Biochemist: The target is an HPt domain-containing protein from Bacteroidota: MESTYKHIDLTYVTEIADGNNDLIRELVTIFKSQVIEYRAEFYLHLNNENWESLGALAHKAKSSVAVMGIKILAADLKRLELLAREAKDISVYPEIVKSFDIITNEAVVELDDYVSKLD

The starting binder is a nanobody, numbered sequentially rather than by an antibody scheme: QVQLVESGGGLVQAGGSLRLSCAASRSIRAMLYAGWYRQAPGKQRELVADILSDDSTNYADSVKGRFTIARDNAKNTAYLQMNSLKPEDTAVYYCNALLLGDTADDLWGQGTQVTVSS

Predicted structure:
Amino acid sequence: MESTYKHIDLTYVTEIADGNNDLIRELVTIFKSQVIEYRAEFYLHLNNENWESLGALAHKAKSSVAVMGIKILAADLKRLELLAREAKDISVYPEIVKSFDIITNEAVVELDDYVSKLD
Amino acid sequence: QVQLVESGGGLVQAGGSLRLSCAASRSIRAMLYAGWYRQAPGKQRELVADILSDDSTNYADSVKGRFTIARDNAKNTAYLQMNSLKPEDTAVYYCNALLLGDTADDLWGQGTQVTVSS
């Protein structure tokens, strides 16, 4: 039985790295840096009520989490992207951003575990 | 060290067209993300268009129907076709890409000026 992570699915990453574990390590390092930056920007856009920028960030962050196979966040960020472009249901935006914050922290723990097991 | 090389900017009359290119300086395995951003003087940088690893695209409302993003994996290049240009499109255009080659790199290009005269 393979180990199954709660959030991440690295099938895509392992396919594109094609056996190069150093590339996987580098992609994880980039992801960790991206999510730190995205969290700060998400809260900034929320506080400034800059909905167009919030939606654009959600779209870009969706790309990053999709590469790591974090399906729940990819869906939530797609929803945030669409809602923010129309400034609809604004009261749910903090919930989605908080979910991004929490789940990416948990995903980083899983990624560190995965990387620790690479040759 | 891999870099993003932007080209295709310049001066064009309103209603005209330009095609921007954003090319990896070396052969790469994949361009996992490519996005075009623009910044006009005194304004914040804004997303214009991007393309994800699954080929899904997003466009700013101000450019929908006029601009098209595409990626040519064989040439390690992303393109922004800009049609029906307006003076409001005048800005420095930057590409951002996540490149997977011998290394993984999240890079910004140097910027290319687009000026649309009325």

What does the site look like?

Structural biologist: It is mostly helical. The binder's CDR1 and CDR3 cover a hydrophobic patch formed by target Y12, I16, L23, L27 and I30, while CDR2 lies against target H59 and S63, among charged residues. All structures and binding effects here are computed estimates that experiments would have to confirm. Each trial mutates the best design so far, the parent.

Biochemist: Does R29S in CDR1 improve complementarity with the target?

Structural biologist: No, predicted binding is far worse. The arginine hydrogen-bonds to the backbone of target A17 and rests on L23. The variant has no reliable pose, perhaps because serine is too short to reach either.

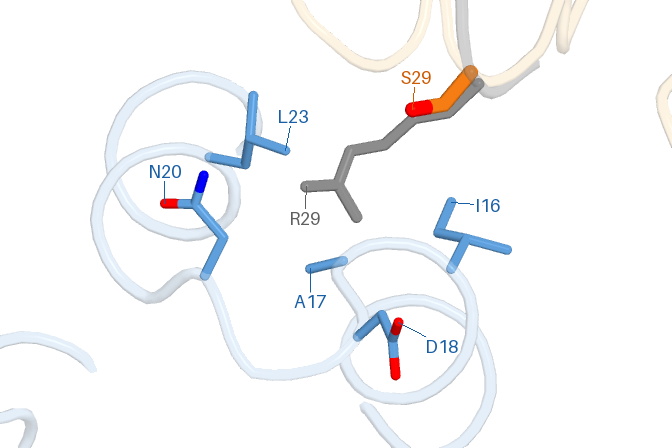
R29S laid onto the parent's pose, with the old side chain gray, the new one orange and target residues, including I16, A17 and L23, blue. In every panel, a dashed line is a polar contact in that particular model; only those that persist from model to model count as bonds in the text.

Biochemist: Is T57N/T103Y predicted to improve on the parent?

Structural biologist: No, it is a large step backward. Binder T57 in CDR2 only grazes target H59, while T103 in CDR3 sits against target E26. The variant cannot be placed with confidence, and neither mutation can be blamed alone.

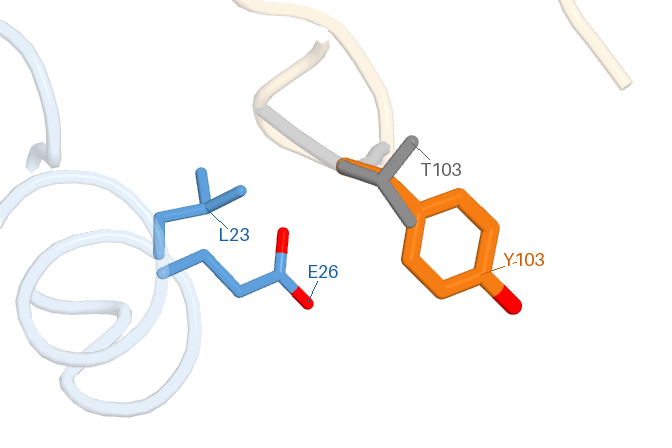
T103Y beside target L23 and E26.

Biochemist: Would L32E in CDR1 disrupt binding?

Structural biologist: Yes, severely, in the prediction. The leucine nestles against target Y12 and I16, and with glutamate no dependable pose emerges. Burying a charge on that hydrophobic surface is probably costly.

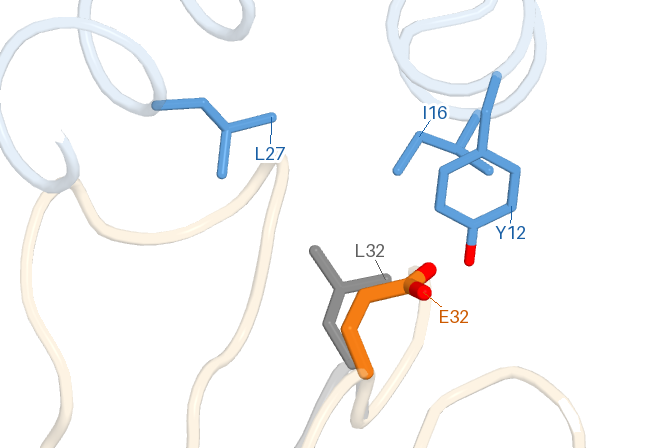
L32E overlaid on the parent's pose, with target Y12, I16 and L27.

Biochemist: Does S56D in CDR2 make a better match to the target?

Structural biologist: Yes, predicted binding improves greatly. The serine has no stable partner, whereas aspartate forms a salt bridge with target K62. That pairing seems to outweigh the like charge of target E81 nearby and the loss of binder L32's contact with target Y12. S56D is carried forward.

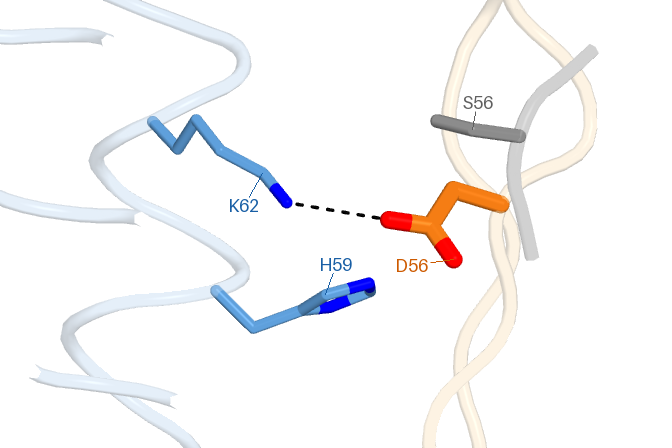
S56D with target H59 and K62.

Biochemist: Is N58R/D105S expected to beat this new parent?

Structural biologist: Yes, it is an improvement. In CDR2, N58 touches target H59 and hydrogen-bonds to R85. Arginine stretches across target G55, A56 and H59 and pairs with E81, though it sits near the positive R85. CDR3 position 105 only brushes target I30 either way, and binder Y37 loses a hydrogen bond to target K60. Both mutations are kept, with the credit unresolved.

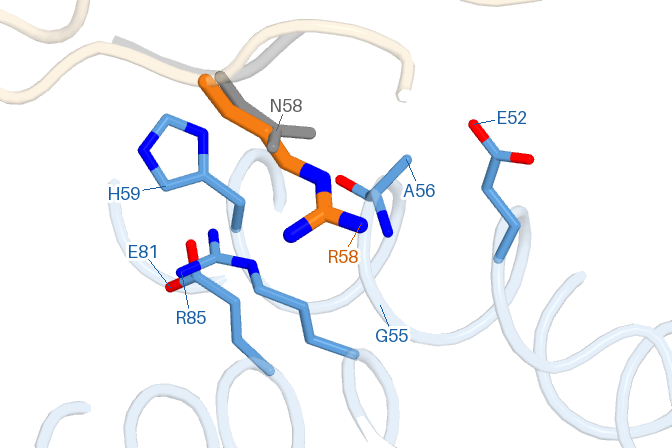
N58R among target G55, A56, H59, E81 and R85.

Biochemist: Would D106Y in CDR3 weaken binding?

Structural biologist: Yes, modelled binding worsens. Tyrosine keeps the aspartate's hydrogen bond to target Q34 and adds packing against I30 and Q34. Elsewhere, binder R29, L32 and D54 gain contacts, but R29 loses its bond to the target I16 backbone, framework L47 leaves target A56, and framework D61 loses its bond to target E52. The local gain may come at the cost of the overall seating.

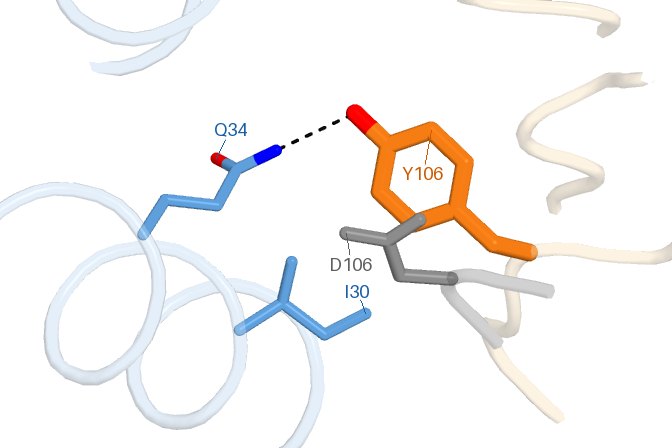
D106Y beside target I30 and Q34.

Biochemist: Does D102M in CDR3 improve the fit?

Structural biologist: No, computed binding is far worse, with no trustworthy pose. The aspartate only skims target N20 and L23, so its contacts do not explain the drop.

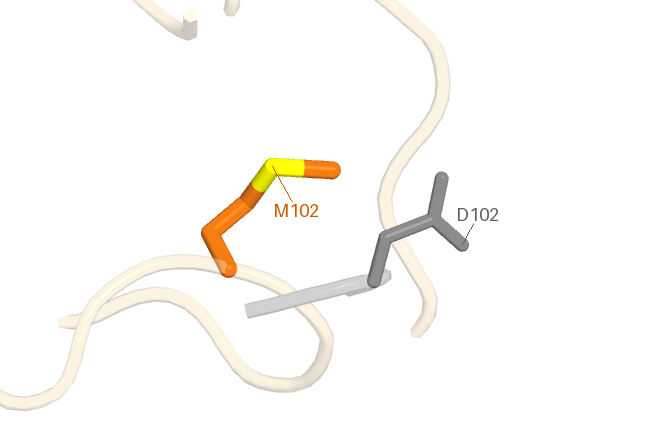
D102M laid onto the parent's pose, with no target residue close enough to draw.

Biochemist: Is L52M in CDR2 a predicted advance?

Structural biologist: No, a large setback. Leucine lies against target H59 and S63, and methionine keeps both while adding K62. The contacts offer no clear cause, though a branched, less flexible side chain may suit this spot better.

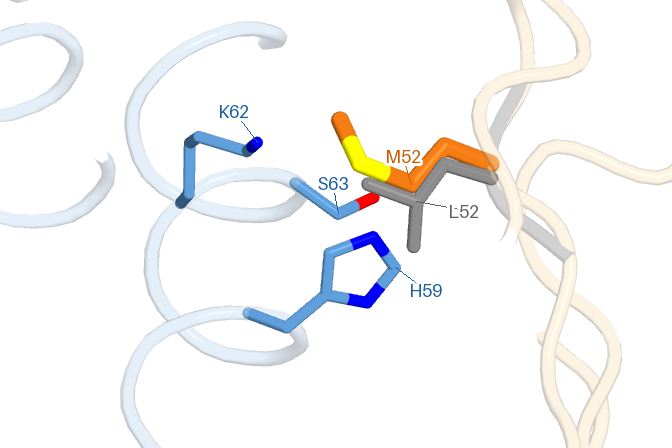
L52M with target H59, K62 and S63.

Biochemist: Would A104V in CDR3 disrupt binding?

Structural biologist: Yes, predicted binding falls sharply. Alanine touches target L27, and its backbone hydrogen-bonds to target E26. Valine contacts E26, L27 and I30 but loses that bond, suggesting that its bulk displaces the loop. Binder L47, R58 and D61 also lose contacts, although R29, L32 and D54 gain some.

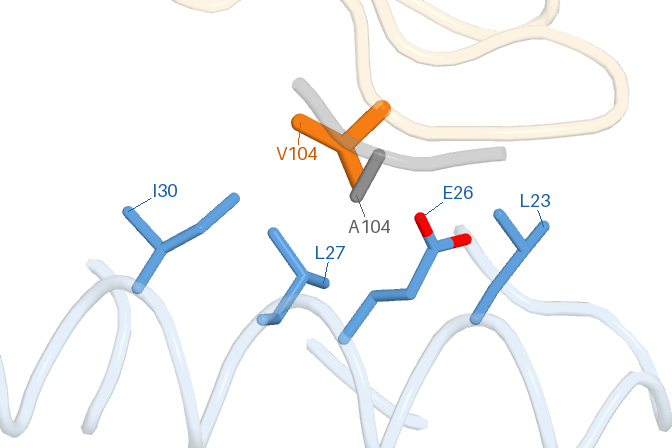
A104V among target L23, E26, L27 and I30.

Biochemist: Does L32Y improve complementarity?

Structural biologist: No, modelled binding is much worse. Tyrosine trades leucine's contact with target I16 for L27, V67 and a backbone hydrogen bond with S63. Meanwhile binder L98 leaves target I30, and binder D106 loses its bond to target Q34. The ring may fit only by disturbing CDR3.

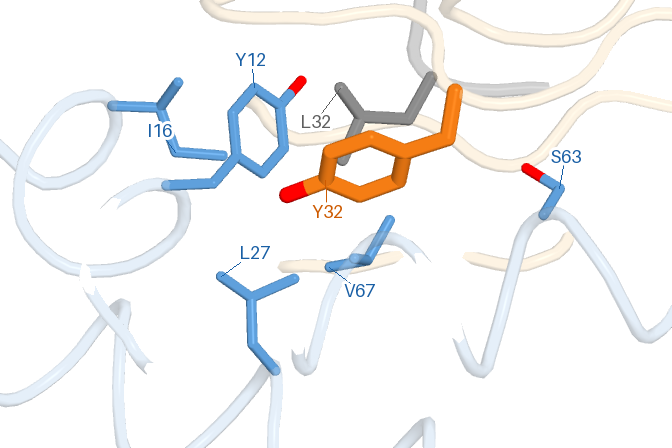
L32Y with target Y12, I16, L27, S63 and V67.

Biochemist: Is L32T predicted to improve on the parent?

Structural biologist: No, it falls far behind, and its placement is uncertain. Threonine is shorter and more polar than the leucine that meets target I16. Together with glutamate and tyrosine, it suggests that both size and hydrophobicity matter here.

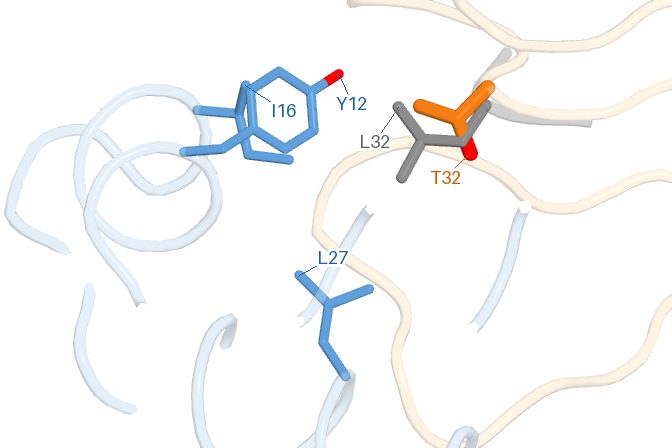
L32T overlaid on the parent's pose, near target Y12, I16 and L27.

Biochemist: Would R58T harm binding?

Structural biologist: Yes, the predicted loss is large. Threonine stays against target H59 and hydrogen-bonds to it and to E81, but gives up arginine's salt bridge and its contacts with target G55 and A56. Those losses need not be the cause, since threonine's branching next to the backbone could itself be awkward here.

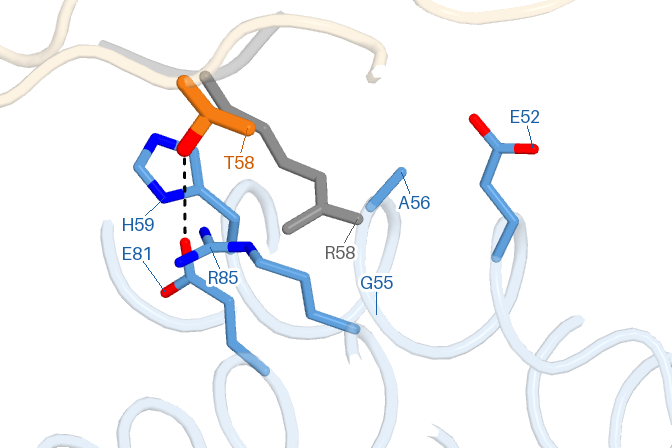
R58T among target G55, A56, H59 and E81.

Biochemist: Does D50E in CDR2 give a better fit?

Structural biologist: No, computed binding worsens greatly. Both acids hydrogen-bond to target H59. Glutamate also presses against H59 and K60, and binder Y37 regains its bond to target K60. These gains do not explain the result, though the extra methylene may crowd the site.

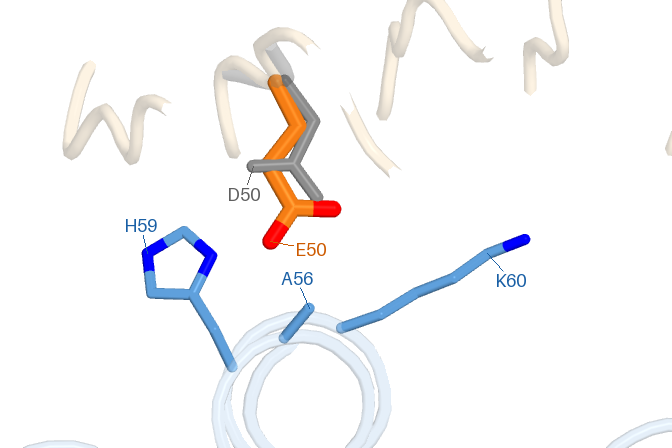
D50E beside target A56, H59 and K60.

Biochemist: Is Y33Q in CDR1 expected to be an improvement?

Structural biologist: No, a large step backward. The tyrosine lies against target K60, whereas glutamine hydrogen-bonds to target S63. Binder N96 loses its bond to K60, and the L47 contact and D61 hydrogen bond go too, although binder D56 gains a salt bridge with target K78. The ring plausibly helps hold K60 in position.

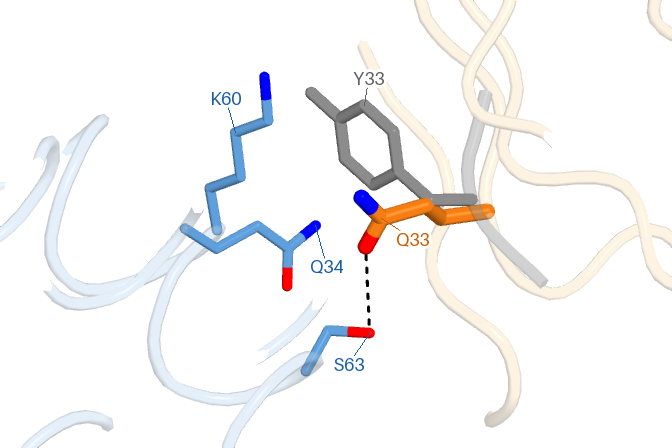
Y33Q with target Q34, K60 and S63.

Biochemist: Would S53D in CDR2 disrupt binding?

Structural biologist: No, it enhances predicted binding. Serine scarcely reaches target Y12, while aspartate hydrogen-bonds to it. A carboxylate is a good acceptor for a tyrosine hydroxyl, which probably explains the gain. S53D joins the parent.

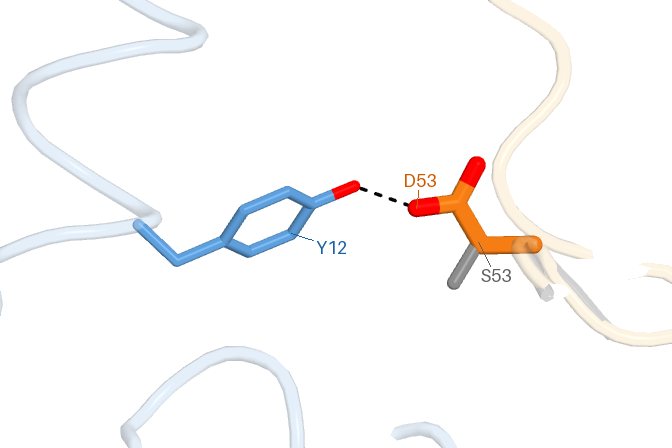
S53D beside target Y12.

Biochemist: Does D56L/L100I improve complementarity?

Structural biologist: No, modelled binding is far worse. In this parent, binder D56 pairs with both target K62 and K78, while leucine merely touches H59. In CDR3, L100 sits against target I16 and L23, while isoleucine only grazes L23 and L27. Either loss could be responsible.

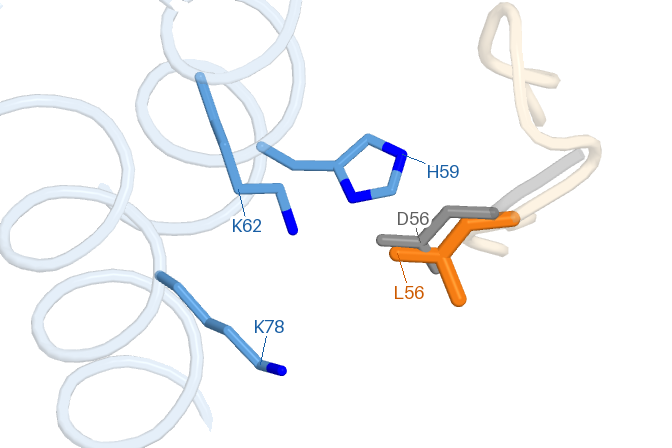
D56L with target H59, K62 and K78.

Biochemist: Is D56T/L100Y predicted to beat the parent?

Structural biologist: No, it does far worse and has no convincing pose. Threonine removes the charge facing the two target lysines, and tyrosine may be too bulky beside target I16 and L23. Again, the effects cannot be separated.

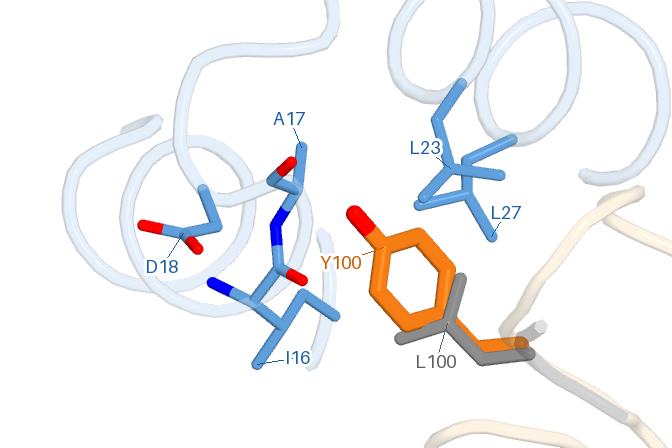
L100Y laid onto the parent's pose, near target I16, A17, L23 and L27.

Biochemist: Would R58S disturb binding?

Structural biologist: No, predicted binding is about the same, and the parent keeps R58. Serine gives up the salt bridge to target E81 and the contacts with G55 and A56, but touches and hydrogen-bonds to H59, while binder Y37 regains its bond to target K60. Arginine's reach therefore looks dispensable. Threonine's problem may be its shape, although that trial's parent lacks S53D.

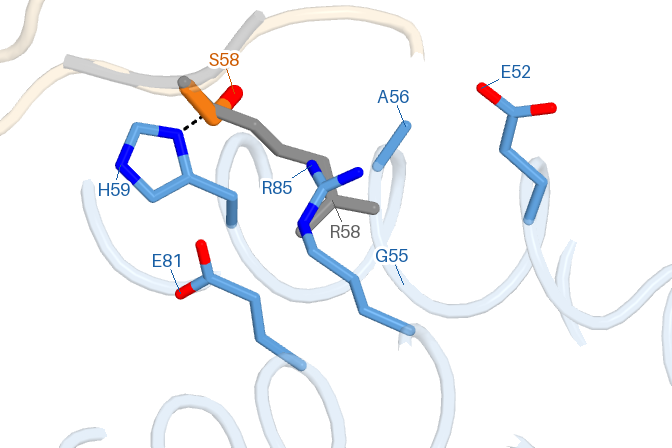
R58S among target G55, A56, H59 and E81.

Biochemist: Does Y59Q/G101F improve the interface?

Structural biologist: No, computed binding worsens. Binder Y59 in CDR2 has no lasting contact, and glutamine gains a backbone hydrogen bond with target R85. In CDR3, phenylalanine only brushes target L23, as glycine does. Binder Y37 recovers its bond to target K60, but binder A104 loses its backbone bond to target E26. That loss may matter, though neither mutation is isolated.

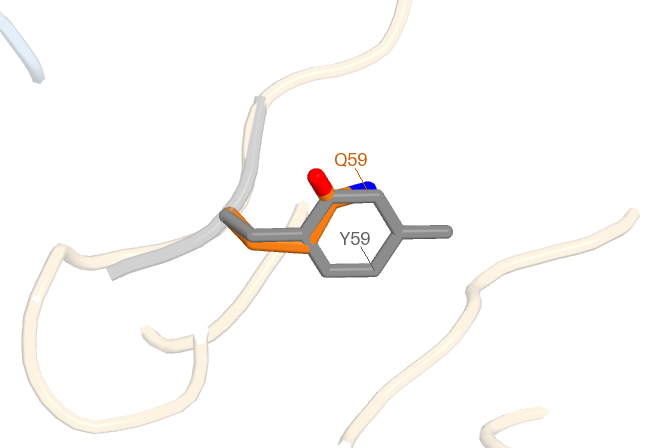
Y59Q, with no target residue near enough to draw.

Biochemist: Which design comes out best overall?

Structural biologist: The one carrying S53D/S56D/N58R/D105S, which has a confidently modelled interface and is predicted to bind far better than the start: QVQLVESGGGLVQAGGSLRLSCAASRSIRAMLYAGWYRQAPGKQRELVADILDDDDTRYADSVKGRFTIARDNAKNTAYLQMNSLKPEDTAVYYCNALLLGDTASDLWGQGTQVTVSS

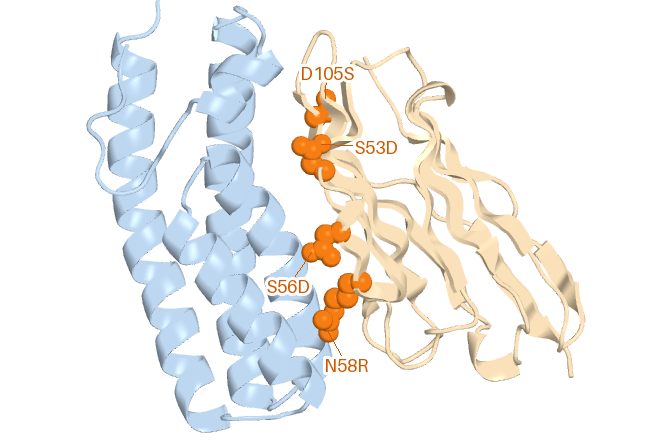
The final complex, with the target pale blue, the binder pale orange and the side chains that differ from the start as orange spheres.

Biochemist: What does this target want from a binder?

Structural biologist: The predictions favor aspartates in CDR2 where a partner is within reach: binder D56 for target K62 and K78, and binder D53 for target Y12. Around target H59 they prefer binder D50 and L52 to longer relatives, and at position 58 they accept arginine or serine but disfavor threonine.

In CDR1 they favor R29 reaching the target backbone at I16 and A17, leucine at 32 by the hydrophobic patch, and the ring of Y33 on target K60. In CDR3 they favor keeping D102, D106 and a small A104 whose backbone bonds to target E26. Binder L98 and L100 supply hydrophobic contact, though no trial isolates either.

They argue against charge or a change of size at binder position 32, and against extra bulk in CDR3. Several larger side chains touch more of the target yet lower predicted binding, so an added contact has to be weighed against what it displaces.